# Fitting a minibinder to an Achromobacter phage chaperone-like protein

The surface this binder covers is a mixture of helix, strand and loop, where nonpolar side chains lie among acidic and basic ones. It belongs to a phage tail assembly chaperone-like domain-containing protein from Achromobacter. Nothing here is measured: structures and binding outcomes alike are computational predictions.

Target sequence: MAFVWKNSGWFESIEGGYRVDPEYKAELMTGQVIEHYIATAEDGRPYLEKRPDPTVENLAQAVRADRDELLRLSDWSQMPDVSESIRAAYVPYRQALRDITSQARFPMNVVFPEKPKAN

Starting binder, a helical miniprotein of 71 residues: SPEIFFAKREELKEILIEAVKKMLELEEKGDFSEIKKVIEELMEAFRNKGFFNPQYKEVFKDIRKWFKPIR

The predicted pose of the binder on its target:
């Protein structure tokens, strides 16, 4: 098992690495999940450090990318050979996606529309 | 509204923590192909739960770096 930390990675053995016990490795790996990452101290010890908050521009780009993907995934609903009832059900969903950037709390707190129910 | 954000974030953190614990067990057994499947299922679960900020992309990048297979 790899318990030696060096170069932002885990090794079984490496010269100049910092060895930790299994419980501490698990604590680091589970603690880094969203708000932290594993940083390296001056003596080589790994520890949890808080990630920088994303910028407003970073969030806006991410929201637009996810919105565009959801539009692409729903393009089938607008094909001519799709039933009128299905196409009509997806129109407001797709419009809410196109309007995602008009939400008052965009890009900080965006509510994505729910897809129409199956069928 | 901040309470709703924190509740969704905590739910996603629990999903992540459980997945990482499972991946650590699989690493101990050397089941690296199974670790890849866990990562893929985790990404799908996050998308379905509406986790749309760039911080999760950094998390998955880090996880993949630490569990990559060795030839």
């Amino acid at each position: 098992m790899a318990f030696v930390w060096k170069n932002s990675g885990w090794f079984e053995s490496i010269e100049g690495g910092y060895r930790v016990d299994p419980e501490y490795k698990a604590e680091l790996m589970t603690g880094q999940v969203i708000e932290h990452y594993i940083a390296t101290a001056e003596d080589g010890r790994p520890y949890l450090e808080k990630r920088p908050d994303p910028t407003v521009e970073n969030l806006a780009q991410a929201v637009r990318a996810d919105r565009d993907e959801l539009l692409r995934l729903s393009d089938w609903s607008q094909m001519p050979d799709v039933s009128e009832s299905i196409r009509a059900a997806y129109v407001p969903y797709r419009q809410a996606l196109r309007d995602i950037t008009s939400q008052a709390r965009f890009p900080m707190n965006v509510v994505f529309p729910e897809k129409p129910k199956a069928n | 509204s901040p309470e709703i954000f924190f509740a969704k974030r905590e739910e996603l953190k629990e999903i992540l923590i459980e997945a990482v614990k499972k991946m650590l067990e699989l690493e101990e057994k050397g089941d690296f192909s199974e670790i890849k499947k866990v990562i893929e299922e985790l990404m799908e679960a996050f998308r379905n739960k509406g986790f749309f900020n760039p911080q999760y992309k950094e998390v998955f990048k880090d996880i993949r770096k630490w569990f990559k297979p060795i030839r």

The binder's first helix lies along a target stretch that includes Ala26, Met29, Thr30, Val33 and Ile34. Its third helix reaches target Trp10, Gln32 and Arg51, and the loop before that helix meets target Asp66 and Phe112. Every edit is made in the binder, and each design is compared with its parent, the best design so far.

## The third helix and the tail

Might the Trp66Gln design be expected to bind the target more poorly? No; it should bind better. In the third helix, Trp66 packs against target Trp5, Trp10, Met29, Gln32 and Ile38. Glutamine gives up Ile38 but still reaches both tryptophans and the methionine, and it hydrogen-bonds to Gln32. New hydrogen bonds also join binder Lys65 to the backbone of target Asn7, and the backbone of binder Asn53 to target Asp66. A slimmer side chain with a polar tip seems to suit this partly polar site. The edit is carried forward.

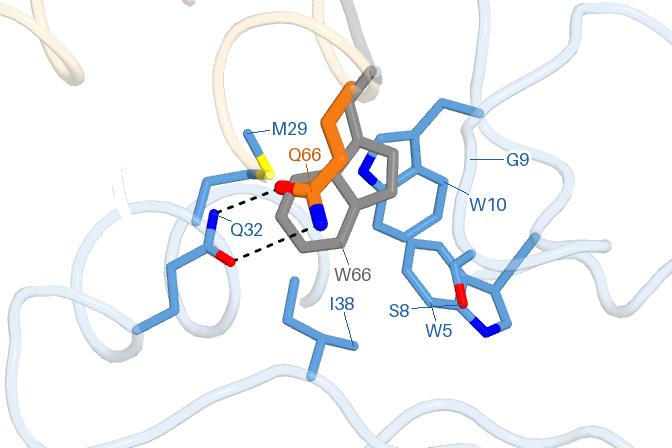
Trp66Gln beside target Trp5, Trp10, Met29, Gln32 and Ile38, with the old side chain gray, the new one orange and target residues blue. These views use one predicted model apiece and draw its polar contacts as dashes; the discussion ignores those that don't recur across predictions.

Is Pro54Lys positive, negative or null for predicted affinity? Null, most likely. At the start of the third helix, proline rests on target Ala62, whereas lysine only grazes target Asp66 and forms no salt bridge. Binder Phe52 also loses its backbone hydrogen bond to Asp66 and its contact with target Glu69, at no evident cost. Proline stays.

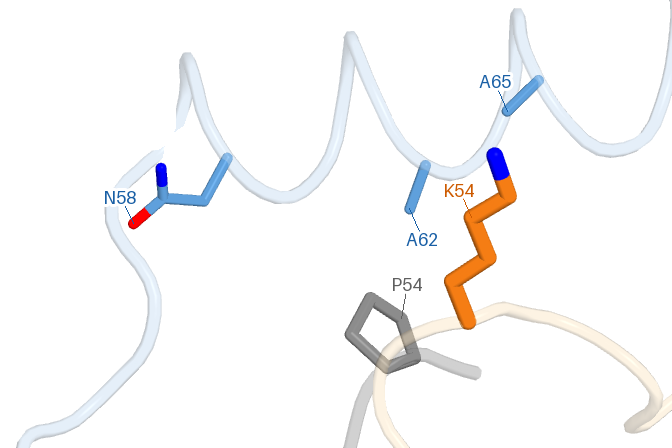
Pro54Lys with target Asn58, Ala62 and Ala65.

How should the Asp62Thr design rank against its parent in binding? Level with it, by prediction. Asp62, in the third helix, forms a salt bridge with target Arg51; threonine is uncharged and merely brushes target Gln32. The hydrogen bonds from binder Phe52, Asn53 and Lys65 go too, while binder Ile17 gains contact with target Thr30. The salt bridge may be worth little because both charges can be satisfied by water instead. The parent is kept.

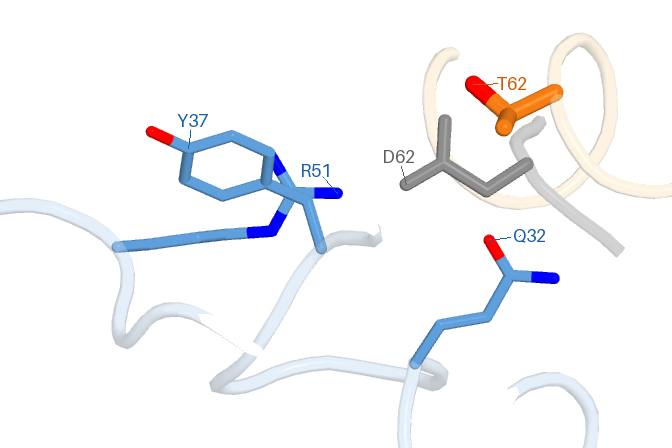
Asp62Thr with target Gln32, Tyr37 and Arg51.

What verdict would you give Phe67Met? Neutral; predicted binding is flat. In the tail after the third helix, either side chain packs on target Met29, and the only loss is between binder Phe52 and target Glu69. A flexible nonpolar chain apparently serves as well as a ring. Phe67 remains.

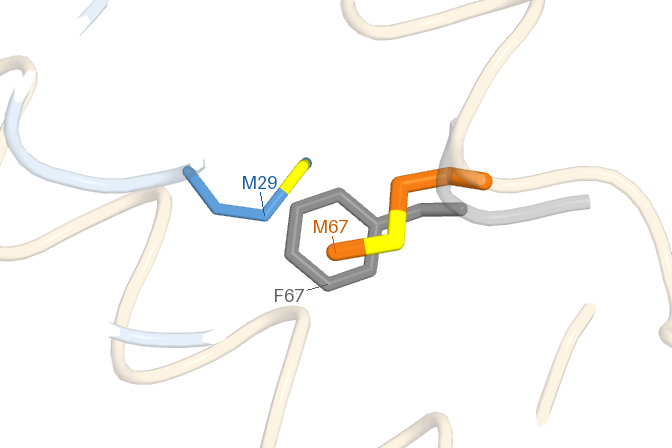
Phe67Met next to target Met29.

## Along the target's Ala26 to Ile34 stretch

Would you expect Leu24Gln to weaken binding? Yes, poorer binding is expected. From the first helix, Leu24 covers target Ala26 and Met29, but glutamine reaches only Ala26. Binder Phe52 also leaves target Glu69, and binder Asn53 loses its bond to target Asp66. The likely cost is trading nonpolar packing on Met29 for an amide that finds no partner. The edit is dropped.

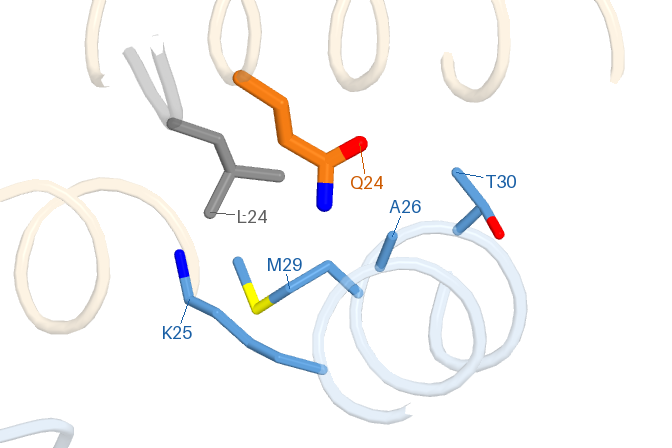
Leu24Gln with target Lys25, Ala26, Met29 and Thr30.

How would you rate Val59Thr for affinity: positive, negative or null? Positive, the prediction says. Val59, in the third helix, packs on target Ile34. Threonine has nearly the same shape, with a hydroxyl in place of one methyl, and it packs on target Val33 while hydrogen-bonding to the backbone of Ile34. Elsewhere, binder Ile17 meets target Thr30, and binder Phe52 shifts from target Glu69 onto Ala62 and Val63, although its backbone bond to target Asp66 is lost, as is that of binder Asn53. Satisfying a backbone group without adding bulk plausibly explains the gain. This design becomes the parent.

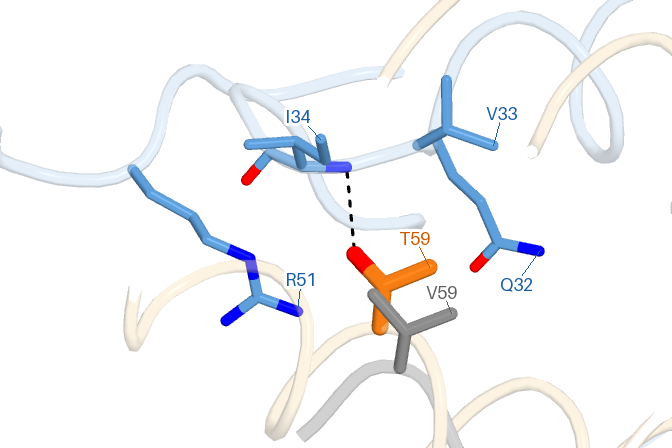
Val59Thr with target Gln32, Val33, Ile34 and Arg51.

Where should Glu28Trp rank relative to the parent? Below it, in predicted binding. At the end of the first helix, Glu28 lies against target Met1, while tryptophan lies against target Pro22 instead. Binder Lys21 comes away from target Thr30, and binder Arg71 from target Phe11. The large ring may disturb how this edge of the binder sits. Glu28 is retained.

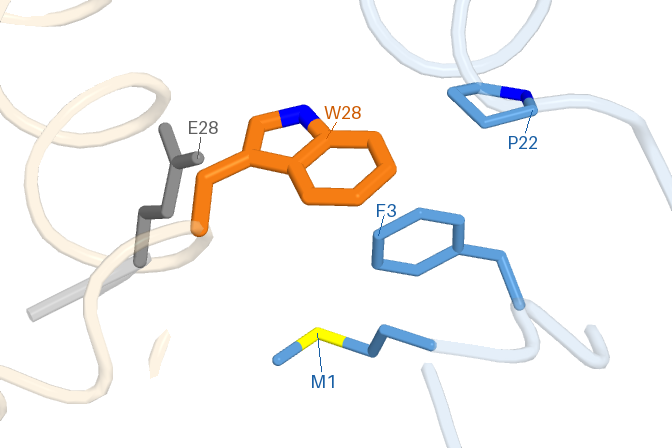
Glu28Trp with target Met1, Phe3 and Pro22.

What is your verdict on Leu12Met/Leu24Ile/Glu27Ile? Neutral; computed binding hardly moves. All three lie in the first helix. Met12 packs on target Ile34, which leucine only skimmed; Ile24 keeps target Met29 but not Ala26; and Ile27 forfeits the salt bridge to target Lys25. Binder Val20 and Glu28 lose their packing, while binder Arg47 engages target Asp66 and Phe112, and binder Asn48 meets target Glu114. Gains and losses may cancel, but the edits cannot be judged separately. None is kept.

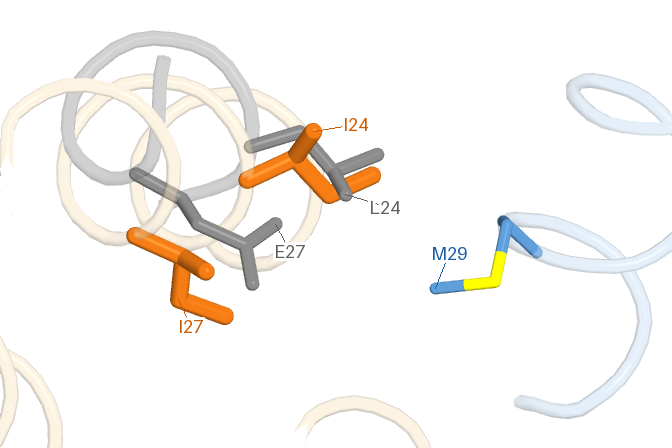
Leu24Ile and Glu27Ile near target Met29, with the old binder superimposed on the new pose.

## Around target Glu35, Arg51 and Met29

Might Arg9Lys/Gln55Lys/Phe67Ala bind more poorly? Yes, weaker binding is predicted. In the first helix, Arg9 packs on target Ile34 and Glu35 and pairs with both Glu35 and Asp53; lysine keeps only the Glu35 salt bridge. In the third helix, Lys55 pairs with those same acids but gives up glutamine's contact with target Ile34 and its hydrogen bond to the backbone of target Pro52. Ala67 no longer reaches target Met29.

Binder Lys13 also leaves Glu35, and binder Phe52 leaves target Ala62, although the tail makes new contacts, including backbone bonds from binder Ile70 to target Trp10 and Glu12. Lost packing may outweigh the new pairings, but no single edit can be blamed. The parent stands.

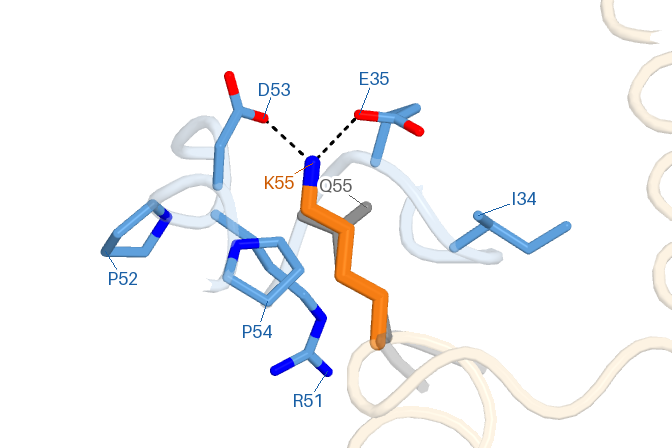
Gln55Lys with target Ile34, Glu35, Arg51, Pro52, Asp53 and Pro54.

Would you call Glu58Met positive, negative or null for affinity? Most likely null. Both side chains lean from the third helix onto target Arg51, and binder Gln55 loses its bond to target Pro52. The glutamate makes no salt bridge here, which may be why its charge is dispensable. The edit is not adopted.

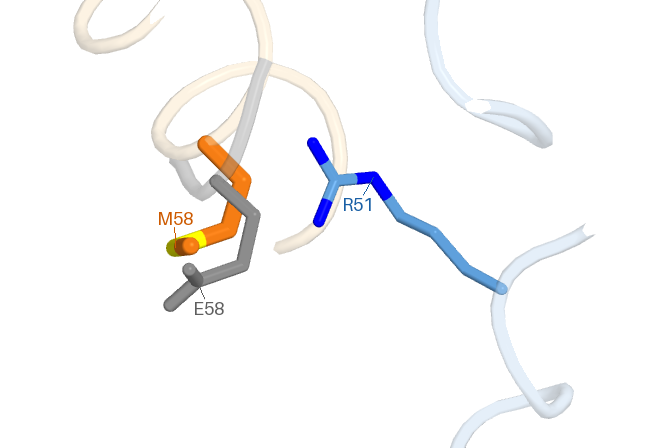
Glu58Met beside target Arg51.

How should Val20Leu be ranked against the parent? Lower, according to the prediction. Valine and leucine both pack from the first helix onto target Met29 and Thr30, and the only contact lost is between binder Arg71 and target Phe11. The contacts do not really explain the result, though the longer side chain might crowd a snug site. Valine stays.

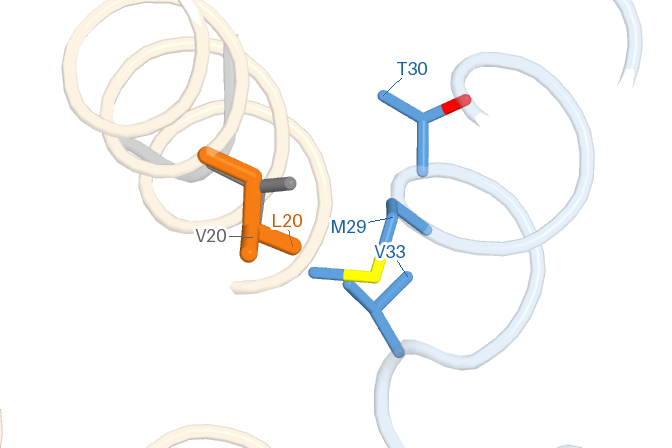
Val20Leu with target Met29, Thr30 and Val33.

What verdict does Ile63Ala deserve? Neutral; no change in binding is expected. Ile63, in the third helix, makes only glancing contact with target Gln32, and alanine makes no lasting contact. There seems to be little interface here to lose. The parent is unchanged.

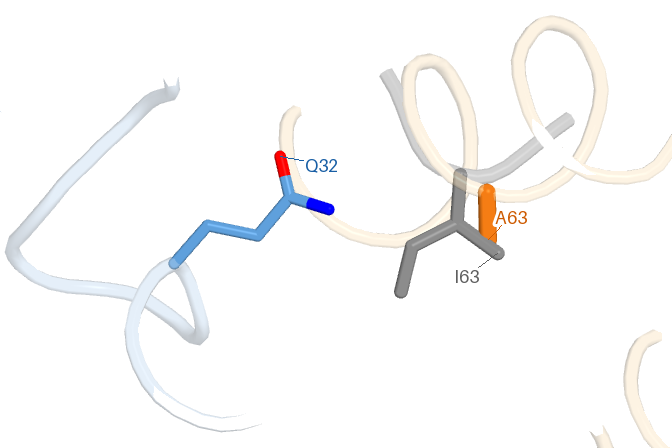
Ile63Ala near target Gln32.

## Between target Ile34 and the Asp66 helix

Should Tyr56Ile be expected to bind less well? No; binding should be similar. Isoleucine takes over tyrosine's packing from the third helix onto target Ile34, while binder Lys13 loses some contact with target Glu35. Neither the ring nor its hydroxyl appears necessary. Tyr56 is kept.

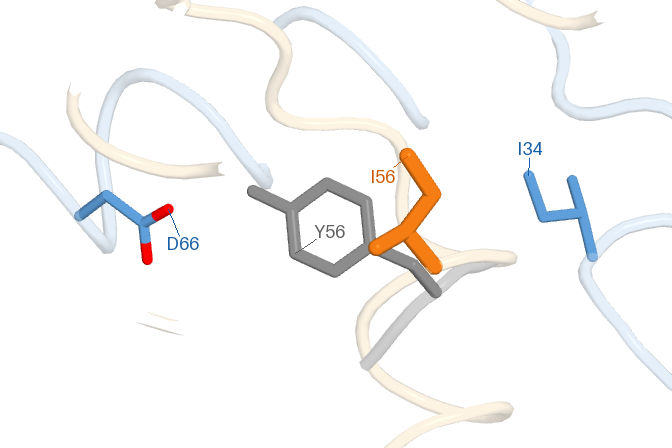
Tyr56Ile with target Ile34 and Asp66.

Is Tyr56Arg positive, negative or null for binding? Null, as modelled. Arginine abandons target Ile34 for a salt bridge with target Asp66, and binder Asn48 gains a backbone bond to target Lys115. Binder Lys13, Pro54 and Gln55 each lose some packing. Together with the isoleucine result, this suggests a tolerant position where different interactions can stand in for one another. The edit is set aside.

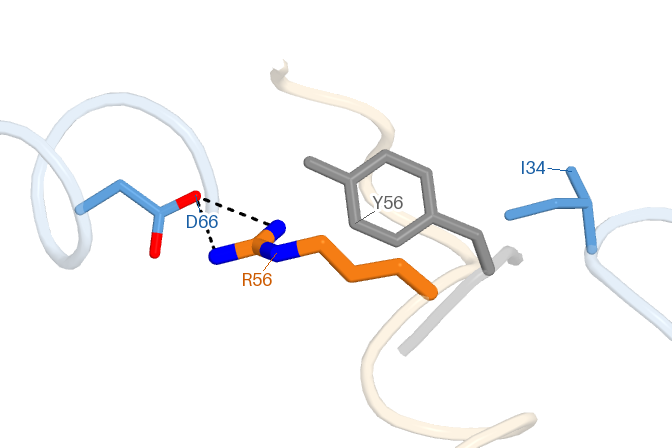
Tyr56Arg with target Ile34 and Asp66.

Where does Arg47Val belong relative to the parent? Below it; binding is predicted to fall. In the second helix, both arginine and valine only graze target Leu70, so the direct contacts explain little. However, binder Phe52 loses target Ala62 and Val63, and binder Lys13 loses packing on target Glu35. Valine is a poorer helix former and may unsettle the loop that follows. Arg47 remains.

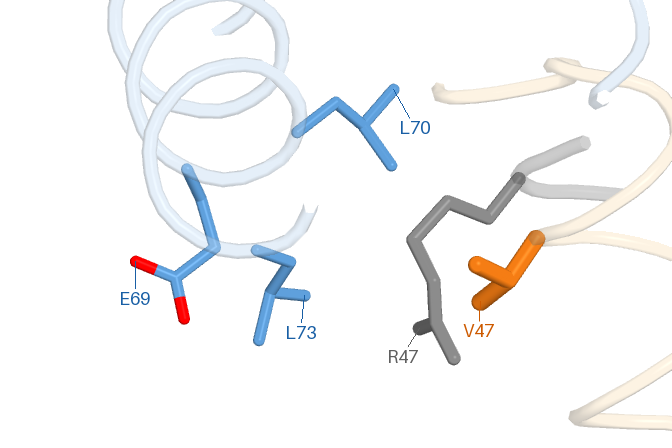
Arg47Val with target Glu69, Leu70 and Leu73.

## The binder's ends and its central loop

What verdict would you give Ile70Phe? Neutral; binding is computed to stay flat. Neither side chain holds a steady contact with the target from this tail position, so the ring probably has nothing to grip. A hydrogen bond appears between binder Ser1 and target Asn109 without evident benefit. The parent carries on.

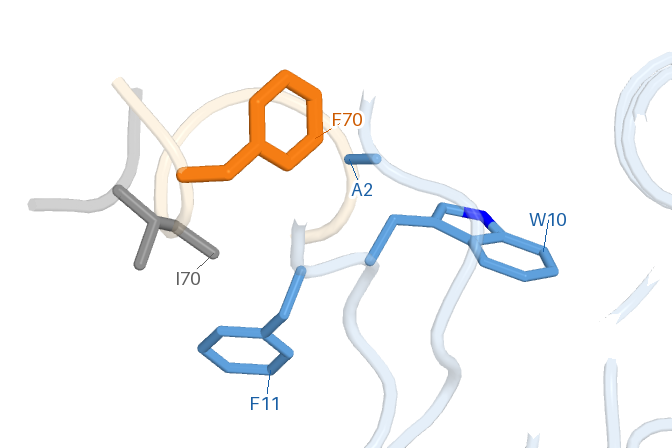
Ile70Phe with target Ala2, Trp10 and Phe11.

Might Arg9Pro/Phe52Leu/Gln55Lys be expected to bind more poorly? No; it should bind about as well. Pro9 loses all of arginine's contacts, and binder Lys13 lets go of target Val33 and Glu35. Lys55 takes up the salt bridges to target Glu35 and Asp53 and still packs on target Ile34, though it sits near the like charge of target Lys50. In the central loop, Leu52 keeps target Val63 and Asp66 and swaps Ala62 for Phe112.

Lys55 may be covering for the missing arginine. It also occurs in the earlier triple edit that is predicted to bind worse, so its own effect remains unresolved. These edits are not carried forward.

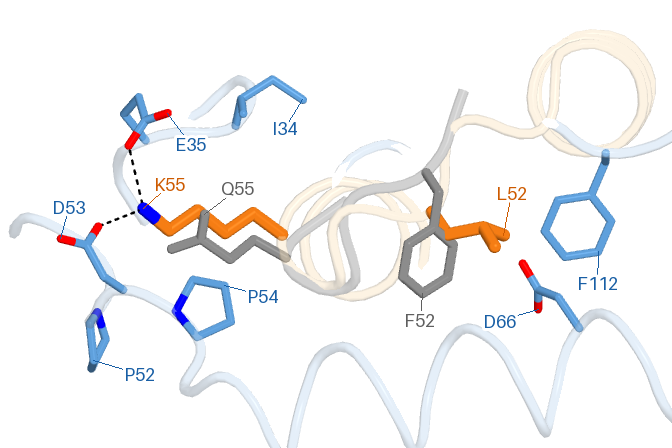
Gln55Lys and Phe52Leu with target Ile34, Glu35, Pro52, Asp53, Pro54, Asp66 and Phe112.

How would you rate Ile17Asn/Phe52Trp/Ile63Leu for affinity? Positive, most likely. Trp52 keeps phenylalanine's contacts with target Ala62, Val63 and Asp66, extends to Val110 and Phe112, and hydrogen-bonds to Asp66, as its ring NH allows. In the first helix, Asn17 retains target Thr30 but loses Val33, and in the third, Leu63 only brushes target Met29 and Gln32.

Binder Phe5 and Leu12 gain packing on target Pro54 and Ile34 respectively, and binder Arg47 forms a backbone bond with Phe112, while binder Gln55 loses its bond to target Pro52. The broader reach of tryptophan is a plausible contributor, but no design isolates it. All three edits pass into the new parent.

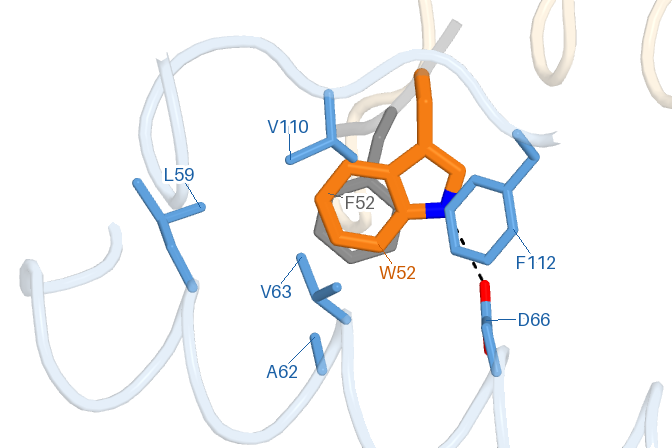
Phe52Trp with target Leu59, Ala62, Val63, Asp66, Val110 and Phe112.

How should Ile4Leu rank against this parent? Beneath it, in predicted binding. Near the start of the first helix, both isomers pack on target Arg105 and Asn109. Yet binder Phe5 loses target Pro54 and binder Trp52 loses target Val110, while binder Asn17 gains a hydrogen bond to the backbone of target Thr30. Moving the side chain's branch point may loosen the neighbouring packing. Ile4 stays.

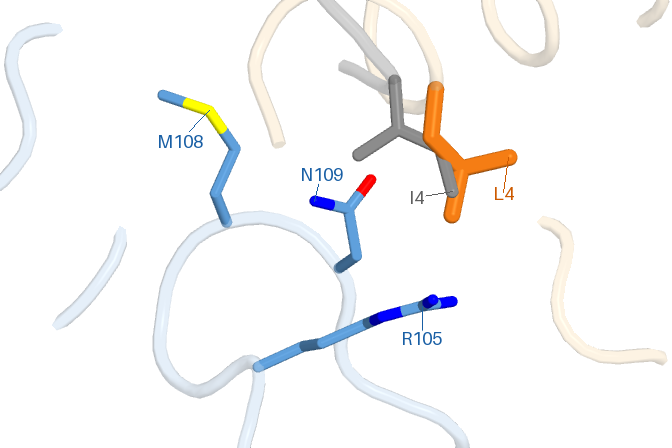
Ile4Leu with target Arg105, Met108 and Asn109.

## The whole interface

The best design overall carries Ile17Asn/Phe52Trp/Val59Thr/Ile63Leu/Trp66Gln. It is predicted to bind far better than the starting binder, and its interface is modelled with confidence.

Final sequence: SPEIFFAKREELKEILNEAVKKMLELEEKGDFSEIKKVIEELMEAFRNKGFWNPQYKETFKDLRKQFKPIR

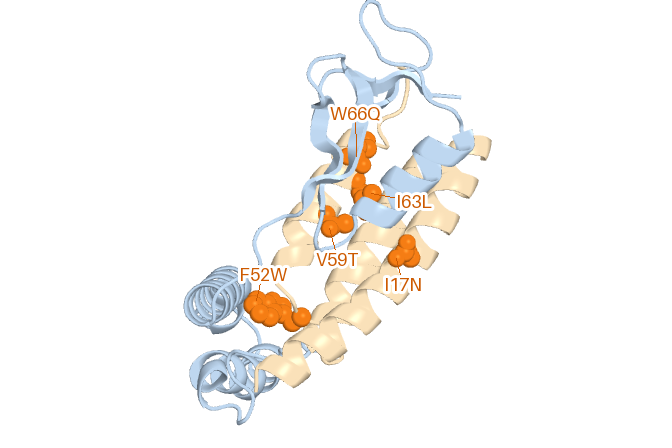
The final complex, with the target pale blue, the binder pale orange and the side chains that differ from the start as orange spheres.

## What this target wants from a binder

The predictions favor closely fitted nonpolar side chains along the target's Ala26 to Ile34 stretch, with valine at binder position 20 and a residue such as leucine at 24 to cover target Met29. Beside that packing, they favor polar groups that find a partner: threonine at binder position 59 for the backbone of target Ile34, and glutamine at 66 for target Gln32.

At binder position 52, they favor a large nonpolar side chain against target Ala62, Val63 and Phe112, with tryptophan supported only in combination with other edits. Isoleucine is preferred to leucine at binder position 4, and arginine to valine at 47. A positive charge facing target Glu35 and Asp53 is a recurring feature, supplied by Arg9 and Lys13 in the final binder. Binder positions 54, 56, 58, 62, 63 and 70 tolerate the changes tried, as does 67 with methionine.

The predictions argue against extra bulk at binder positions 20 and 28, an unpartnered polar group at 24, and counting on an added salt bridge to improve binding when packing is given up for it.